Client: The target is an oxidoreductase from Actinomycetes, with this sequence: MTAVDSHAEPKLRWRVARVVHSKPETGSAQTIGLAVPGWGGHLSGQHIDLKLTAEDGYSAQRSYSLSRPADGERIELTVQRIDDGEVSPYLTGLVAGDEIELRGPIGGWFAWRPDEDVRVLLVGGGSGIVPLMAMLRQRVVVGSADFRLVYSVRSPDDVYYAQELERLERECDWLQIALVYTRVAAPQTIRPAGRVRPADLAPKEWVPADGGHVYVCGPTGFVESVTATLIEQGHQPSAIRTERFGPSNERRNDKS

The starting binder is a nanobody: EVQLVESGGGLVQPGGSLRLSCAASGFIFGNIMMGWFRQAPGQEREFVAAIDAITGATDYSDSAEGRFTISRDNAKNTVYLQMNSLKPEDTGVYFCARRNPEQGFSSWDVWGQGTQVTVSS

Co-folded model of the target and the binder:
């Protein structure tokens, strides 16, 4: 007969979280802070499942990346509003005190562990910045790797975390940031608007595949194109971790 | 080609046990959440259990909690469902499923063909 095990197996159960703040990130995105009683922490790069139940009993579920390391029992999401969606319009309208159901943390393939890398290359497209921002925020408090962020967005108005990213690059010698505008370039930018190119990914100072991982997150086409370019530049496929954002269409009755 | 193949179903008496297996191929198994669902004749497919790849965290339906155990062996690309204390209402076709790997969906995008479990006296 085995003695009572003092370590319980982890459970992925739905639990109630309370909104502690919600603030505009862009004209179409909100950053939402949540208090989650009993939250035990997460790795930067992980996500949660979120469930919303309407007054008529209809429910919908979506996955959202965590935007920062846990702060006790507090977590944070950044949600892009999709006007005809089932979940994001509701989430972007939440206010402090509102409650939602979530579960997690989920995943671990796309997760940064501070002690394992000398250099980290982050490549984000659109909302794909969110889990990468969690990694940057974690690096501010722990670890010694040099970071480079390549952040592809449509226009300057669409940049998430703009003031924080500017401050971090100014204050942190270990961080380089390259903003790549795909539709509307910033006014004083010499680089024409366009998708990420090989030169954006491999500045002179960065040696491919040496002593680190590459994290790529964004729409499927973005991830596939960037990954192919990185491999051509000499990054080992085993060093490249990817996370894809799926279609943004949301429909009733496509869950549970 | 992504494939999930279930096995281990059969006829069993109430109170008995079965262990289902699901062999996966065509994708990176070790970083994908896997689940089991079941469908009785004339009814909708219902959730039974799920297990995360990295954390090992599990979720169970109310009817499975305490009687069923989901587990995985990443070296063999296989997920299991140990079913104990089986009841007639557990009868149905059991399906293995893969979680949609794209962020933004909480859905299951690949299904096996199913294995029949029949619990009767």
């Amino acid at each position: 007969m085995t003695a009572v095990d003092s370590h319980a197996e982890p459970k992925l159960r739905w639990r109630v979280a309370r909104v502690v703040h919600s603030k505009p990130e862009t004209g179409s995105a909100q950053t939402i802070g949540l208090a989650v009683p009993g939250w035990g922490g997460h790795l930067s790069g992980q996500h949660i499942d979120l469930k919303l139940t309407a007054e008529d009993g209809y429910s919908a579920q979506r996955s959202y990346s965590l935007s920062r390391p846990a702060d006790g029992e507090r977590i944070e999401l950044t949600v892009q509003r999709i006007d005809d969606g089932e979940v994001s319009p509701y989430l972007t309208g939440l206010v402090a005190g509102d409650e939602i159901e979530l579960r997690g943390p989920i995943g671990g393939w796309f997760a940064w562990r501070p002690d394992e890398d000398v250099r980290v290359l982050l490549v984000g497209g659109g909302s794909g910045i969110v889990p990468l921002m969690a990694m940057l925020r974690q690096r501010v408090v722990v670890g010694s790797a040099d970071f480079r962020l390549v952040y592809s967005v449509r226009s300057p108005d669409d940049v998430y975390y703009a003031q924080e990213l500017e401050r971090l690059e100014r204050e942190c010698d270990w961080l380089q940031i390259a903003l790549v505008y795909t539709r509307v370039a910033a006014p004083q930018t010499i680089r024409p608007a366009g998708r990420v190119r090989p030169a954006d990914l491999a500045p002179k100072e960065w040696v491919p595949a040496d002593g680190g991982h590459v994290y790529v997150c964004g729409p499927t086409g973005f991830v596939e194109s960037v990954t192919a370019t990185l491999i051509e530049q000499g990054h080992q496929p085993s060093a490249i971790r990817t996370e894809r954002f799926g279609p943004s269409n949301e429909r009733r009755n496509d869950k549970s | 080609e992504v494939q999930l193949v279930e096995s281990g179903g059969g006829l069993v008496q109430p109170g008995g046990s079965l262990r289902l297996s699901c062999a996966a191929s065509g994708f990176i198994f070790g970083n994908i959440m896997m689940g089991w669902f079941r469908q009785a004749p004339g009814q909708e497919r219902e959730f039974v259990a799920a297990i995360d790849a990295i954390t090992g965290a599990t979720d169970y339906s109310d009817s499975a909690e305490g009687r069923f155990t989901i587990s995985r062996d990443n070296a063999k690309n296989t997920v299991y469902l140990q079913m104990n204390s089986l009841k007639p209402e557990d009868t149905g076709v059991y399906f293995c499923a893969r979680r949609n790997p794209e962020q933004g969906f909480s859905s299951w995008d690949v299904w096996g063909q199913g294995t029949q479990v029949t619990v009767s006296s």

What is the site like?

Consultant: It spans strands, loops and some helical residues, mixing charged, polar and hydrophobic side chains. All structures and binding effects here are computed predictions, not measurements. Nanobody numbering simply follows the sequence.

Client: The starting design has no reliable pose, so its contacts are unknown. Is Ile32→Ser, in CDR1, neutral for binding?

Consultant: No, it is predicted to be detrimental. The variant has no reliable pose either, so contacts cannot explain why.

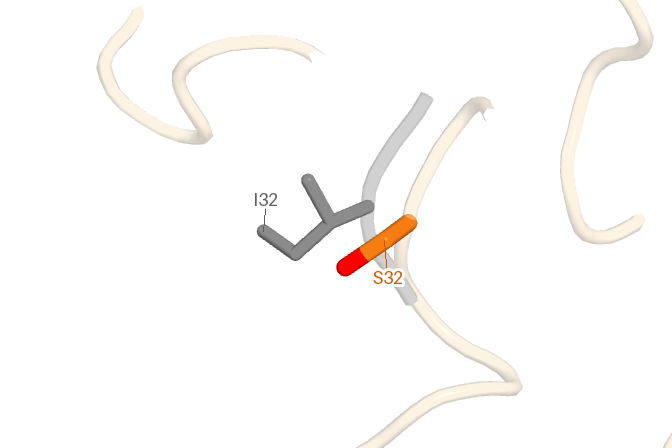
Ile32→Ser, with no target residue near enough to draw; close-ups show old side chains in gray, new ones in orange and target residues in blue. The close-ups each come from a single predicted structure, whose polar contacts are dashed; some don't hold up in repeat predictions, and the text doesn't count them.

Client: Does Phe105→Gly, in CDR3, give the target a stronger partner?

Consultant: No, a weaker one is predicted, and its placement remains uncertain.

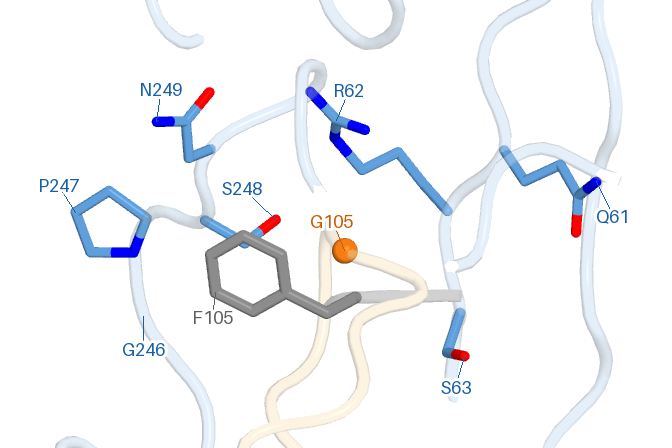
Phe105→Gly with target Arg62, Ser63 and Gly246.

Client: Is Ser107→Tyr, also in CDR3, worse at binding than the start?

Consultant: Yes, it is modelled as worse, with no dependable contacts for the new ring.

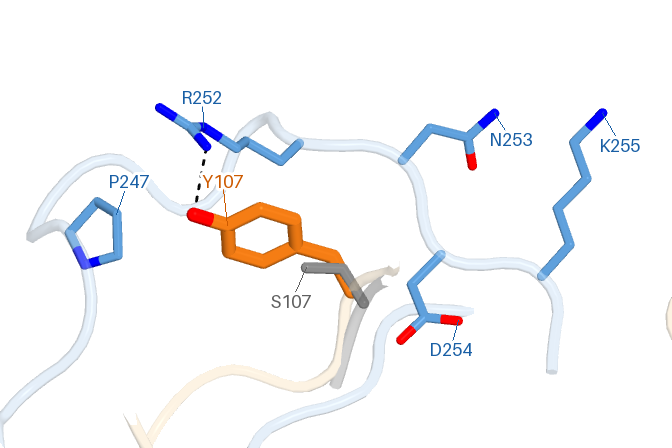
Ser107→Tyr with target Pro247, Arg252 and Asn253.

Client: Is Gly104→Arg, in the same loop, a neutral replacement?

Consultant: No, it is computed to be harmful, and the pose is still unsettled. The start remains the incumbent, our best design so far.

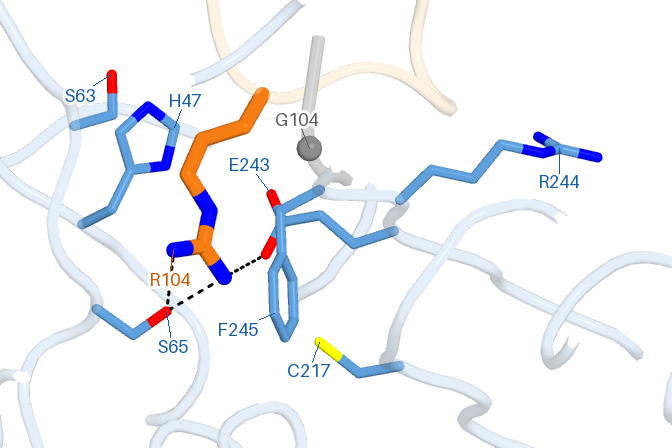
Gly104→Arg with target His47, Ser63 and Glu243, the old binder laid onto the new pose.

Client: Does Ile54→Ala, in CDR2, make a stronger partner?

Consultant: Yes, it is predicted to, and it becomes the incumbent. A credible pose appears, with Ala54 against target Gly107. A small side chain probably fits closer to that loop than branched isoleucine can.

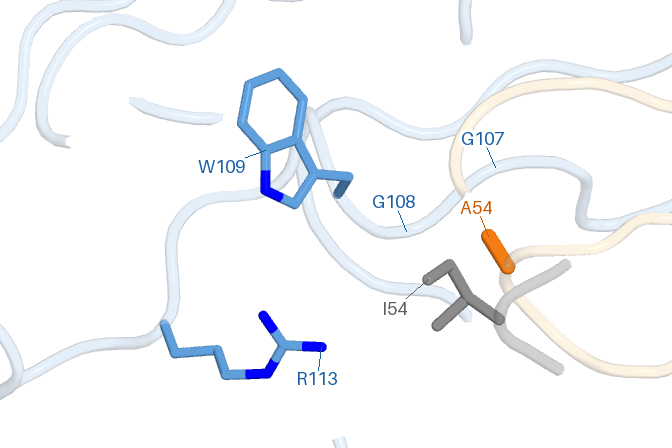
Ile54→Ala with target Gly107, Gly108 and Trp109.

Client: Nearby, binder Asp52 rests against target Ile106 and hydrogen-bonds to the Gly107 backbone. Is Asp52→Ser worse than the incumbent?

Consultant: Yes, far worse in prediction, and the pose becomes unreliable. Serine may lack the reach and charge to hold that backbone.

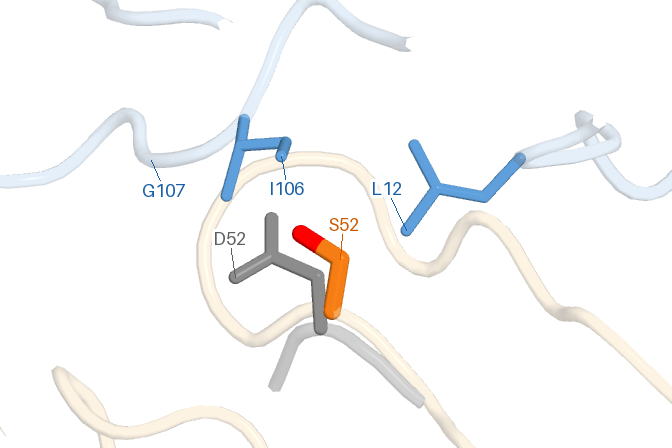
Asp52→Ser laid onto the earlier pose, with target Leu12, Ile106 and Gly107.

Client: In CDR2, Thr55 only grazes target Pro10, Gln46, Pro105 and Gly107, while Ala57 sits against Pro10 and Leu12. Is Thr55→Val/Ala57→Ile neutral?

Consultant: No, it is expected to be very damaging, leaving no trustworthy pose. Crowding at 57 or losing the hydroxyl at 55 could be responsible; this trial cannot separate them.

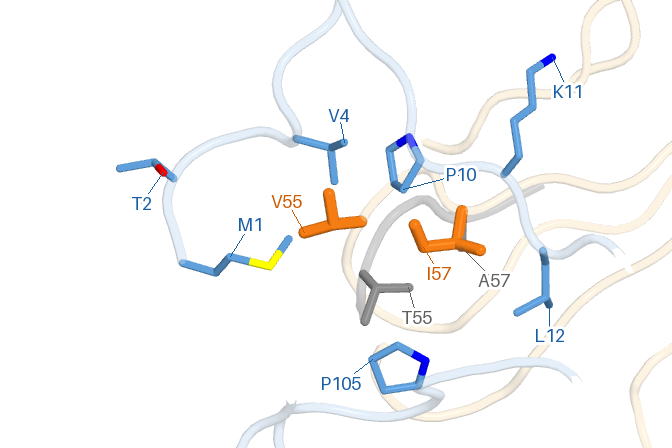
Thr55→Val/Ala57→Ile laid onto the earlier pose, with target Pro10, Leu12 and Pro105.

Client: CDR3's Arg99 forms a salt bridge with target Asp49 and a hydrogen bond to Ser63, but lies near the target's positive Arg103. Does Arg99→Asp make a stronger partner?

Consultant: No, a far weaker one is predicted, without a settled pose. Pairing with Asp49 apparently matters more than relieving repulsion from Arg103.

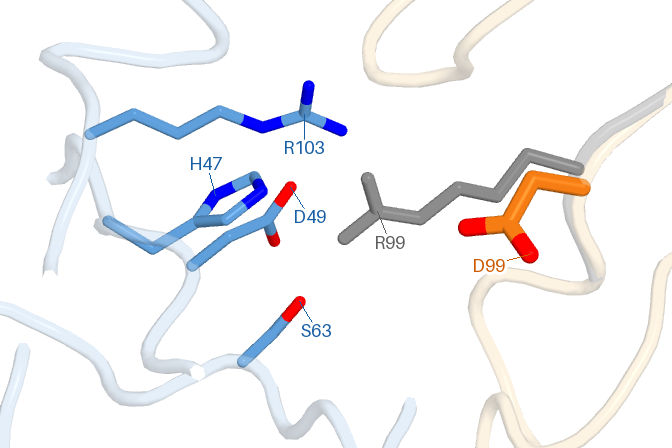
Arg99→Asp laid onto the earlier pose, with target Asp49, Ser63 and Arg103.

Client: Binder Gln103 also touches target Ser63. Is Arg99→His/Gln103→Asn worse than the incumbent?

Consultant: Yes, it is modelled as far worse, again with uncertain placement. Losing the salt bridge would fit both trials at 99, though shortening residue 103 may contribute.

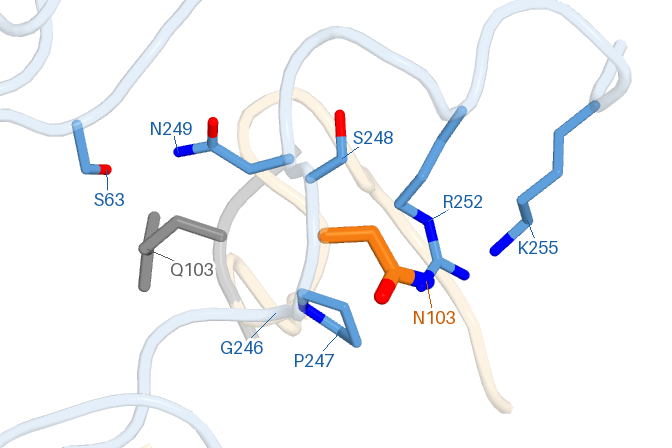
Gln103→Asn laid onto the earlier pose, with target Ser63, Gly246 and Arg252.

Client: The incumbent's Ile32 has no consistent target contact. Is Ile32→Ser neutral in this background?

Consultant: No, it is predicted to be beneficial, and is kept. Serine has no consistent contact either, and binder Gln103 and Phe105 lose their packing against target Ser63 and Arg62, respectively. The contacts do not explain the gain. This replacement ranks lower without Ala54, so background matters.

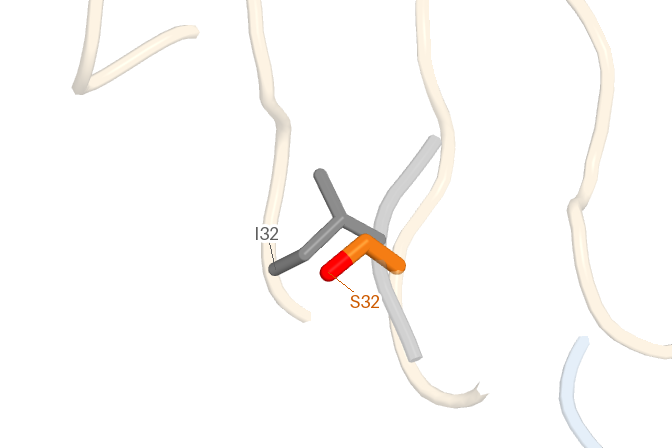
Ile32→Ser, with no target residue within drawing distance.

Client: In CDR3, Pro101 lies against target His47 and Glu243. Binder Phe105 touches target Ile82 and Gly246 and shares a backbone hydrogen bond with Ser63. Does Pro101→His/Phe105→Gly make a stronger partner?

Consultant: Yes, a far stronger one in prediction, and both replacements carry forward. His101 keeps proline's contacts, adds target Ser63, Tyr64 and Phe245, and hydrogen-bonds to Ser65. Gly105 keeps the backbone bond and adds another from its backbone to Ser63. Binder Thr58 and Arg99 also gain hydrogen bonds, to the target's Pro10 backbone and Ser63 respectively. Histidine may fill a partly polar hollow while glycine lets the loop settle, but neither can be credited alone.

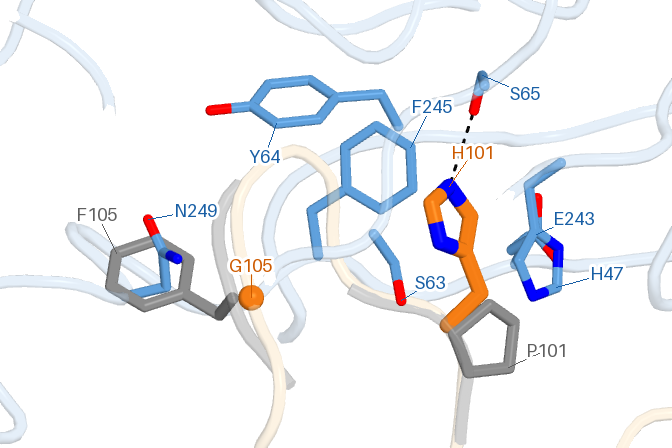
Pro101→His/Phe105→Gly with target His47, Ser63, Tyr64, Ser65 and Phe245.

Client: CDR2's Thr58 pairs its backbone with target Pro10 and Leu12, besides that side-chain bond to Pro10. Is Thr58→Gly worse than the incumbent?

Consultant: Yes, it is computed to be far worse. The backbone pairing survives, but the side-chain bond goes, and binder His101 loses target Tyr64. Glycine probably loosens this segment as well as removing the hydroxyl.

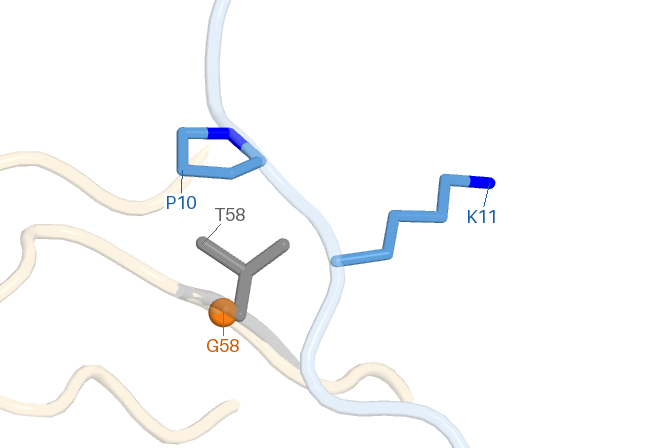
Thr58→Gly with target Pro10 and Lys11.

Client: Binder Asp52 still touches target Ile106 and bonds to the Gly107 backbone. Is Asp52→Glu neutral?

Consultant: No, a large loss is predicted. Glutamate keeps the Ile106 contact but not the hydrogen bond, and binder Ala54 loses its packing against Gly107. Together with the serine trial, this suggests that aspartate's exact reach matters and charge alone is insufficient.

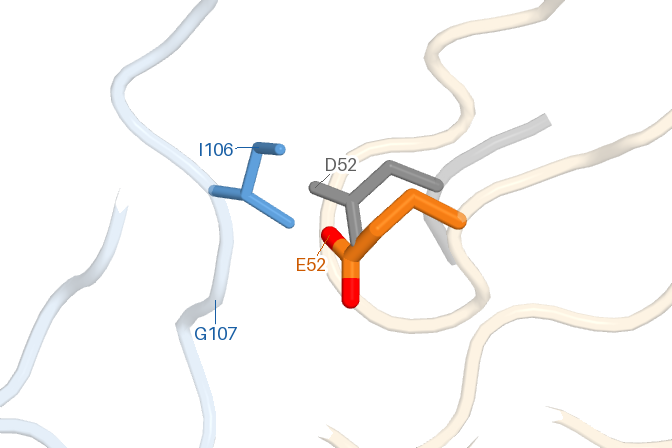
Asp52→Glu with target Ile106 and Gly107.

Client: Binder Thr55 still only brushes the target, and Thr58 has its bonds to target Pro10 and Leu12. Does Thr55→Ile/Thr58→Met make a stronger partner?

Consultant: No, a weaker one is expected. Ile55 remains marginal, while Met58 keeps the backbone pairing and trades the side-chain bond for packing against Pro10. The missing hydroxyl would fit both trials at 58, though Ile55 may share the blame.

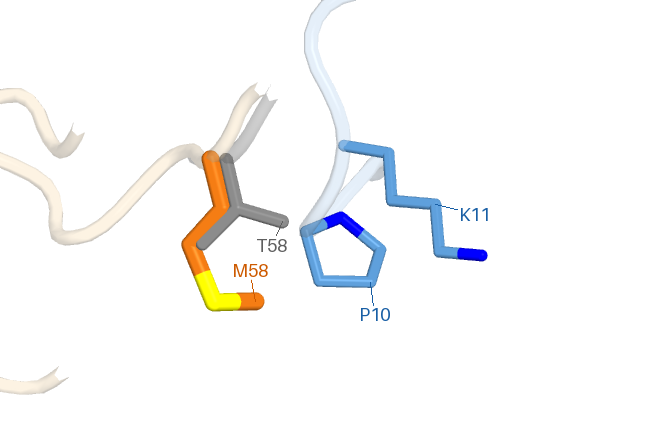
Thr58→Met with target Pro10 and Lys11.

Client: CDR3's Gly104 bonds backbone to backbone with target Ser63. Is Gly104→Thr worse than the incumbent?

Consultant: Yes, it is modelled as far worse. Thr104 instead bonds through its backbone to target Arg62 and touches Ile82. Binder His101 and Gln103 gain hydrogen bonds to target Glu243 and Tyr64, and binder Glu102 meets target Gly246. However, His101 stops packing against Tyr64, and binder Thr58 and Gln103 lose side-chain bonds to the target's Pro10 and Ser65 backbones. A side chain here seems to distort the loop, which may also apply to arginine.

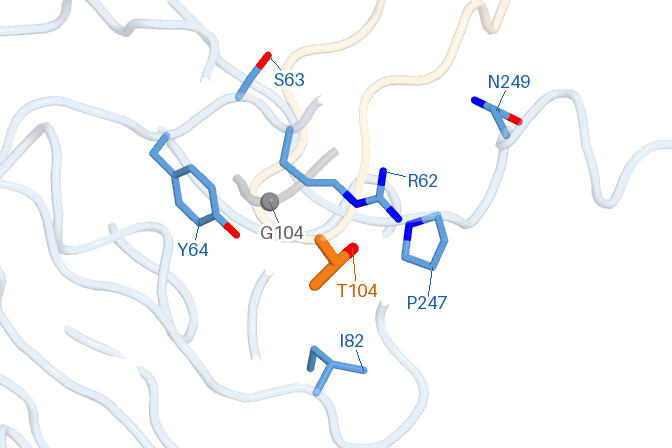
Gly104→Thr with target Arg62, Ser63, Tyr64 and Ile82.

Client: Which design ranks highest overall?

Consultant: Ile32→Ser/Ile54→Ala/Pro101→His/Phe105→Gly, which has a confidently modelled interface and is predicted to bind far better than the start.

Its sequence is: EVQLVESGGGLVQPGGSLRLSCAASGFIFGNSMMGWFRQAPGQEREFVAAIDAATGATDYSDSAEGRFTISRDNAKNTVYLQMNSLKPEDTGVYFCARRNHEQGGSSWDVWGQGTQVTVSS

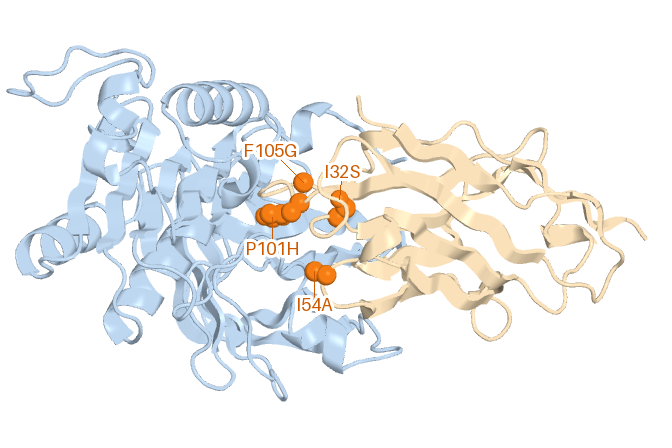
The whole final complex, with the target in pale blue, the binder in pale orange and side chains differing from the start as orange spheres.

Client: What does this target want from a binder?

Consultant: The predictions favor a CDR3 lying closely along the target's Ser63 strand, with glycine at 104 and positive Arg99 facing target Asp49. They favor histidine at 101 and glycine at 105 as a pair, with binder Gln103 bonding to target Ser65 and Thr78.

In CDR2, they favor short, acidic Asp52 and small Ala54 at the target's Gly107 loop, plus compact Ala57 and hydroxyl-bearing Thr58 beside target Pro10 and Leu12. CDR1's Ser32 is favored once Ala54 is present.

Other modelled contacts go untested: binder Ile28 and Asn31 against target Trp109, binder Met33 against target Ile106, and salt bridges from binder Asp59, Glu65 and Glu102 to target Arg103, Lys11 and Arg252, respectively.

The predictions argue against bulk at 54 or 104, changing the reach of 52, reversing the charge at 99 and removing threonine from 58.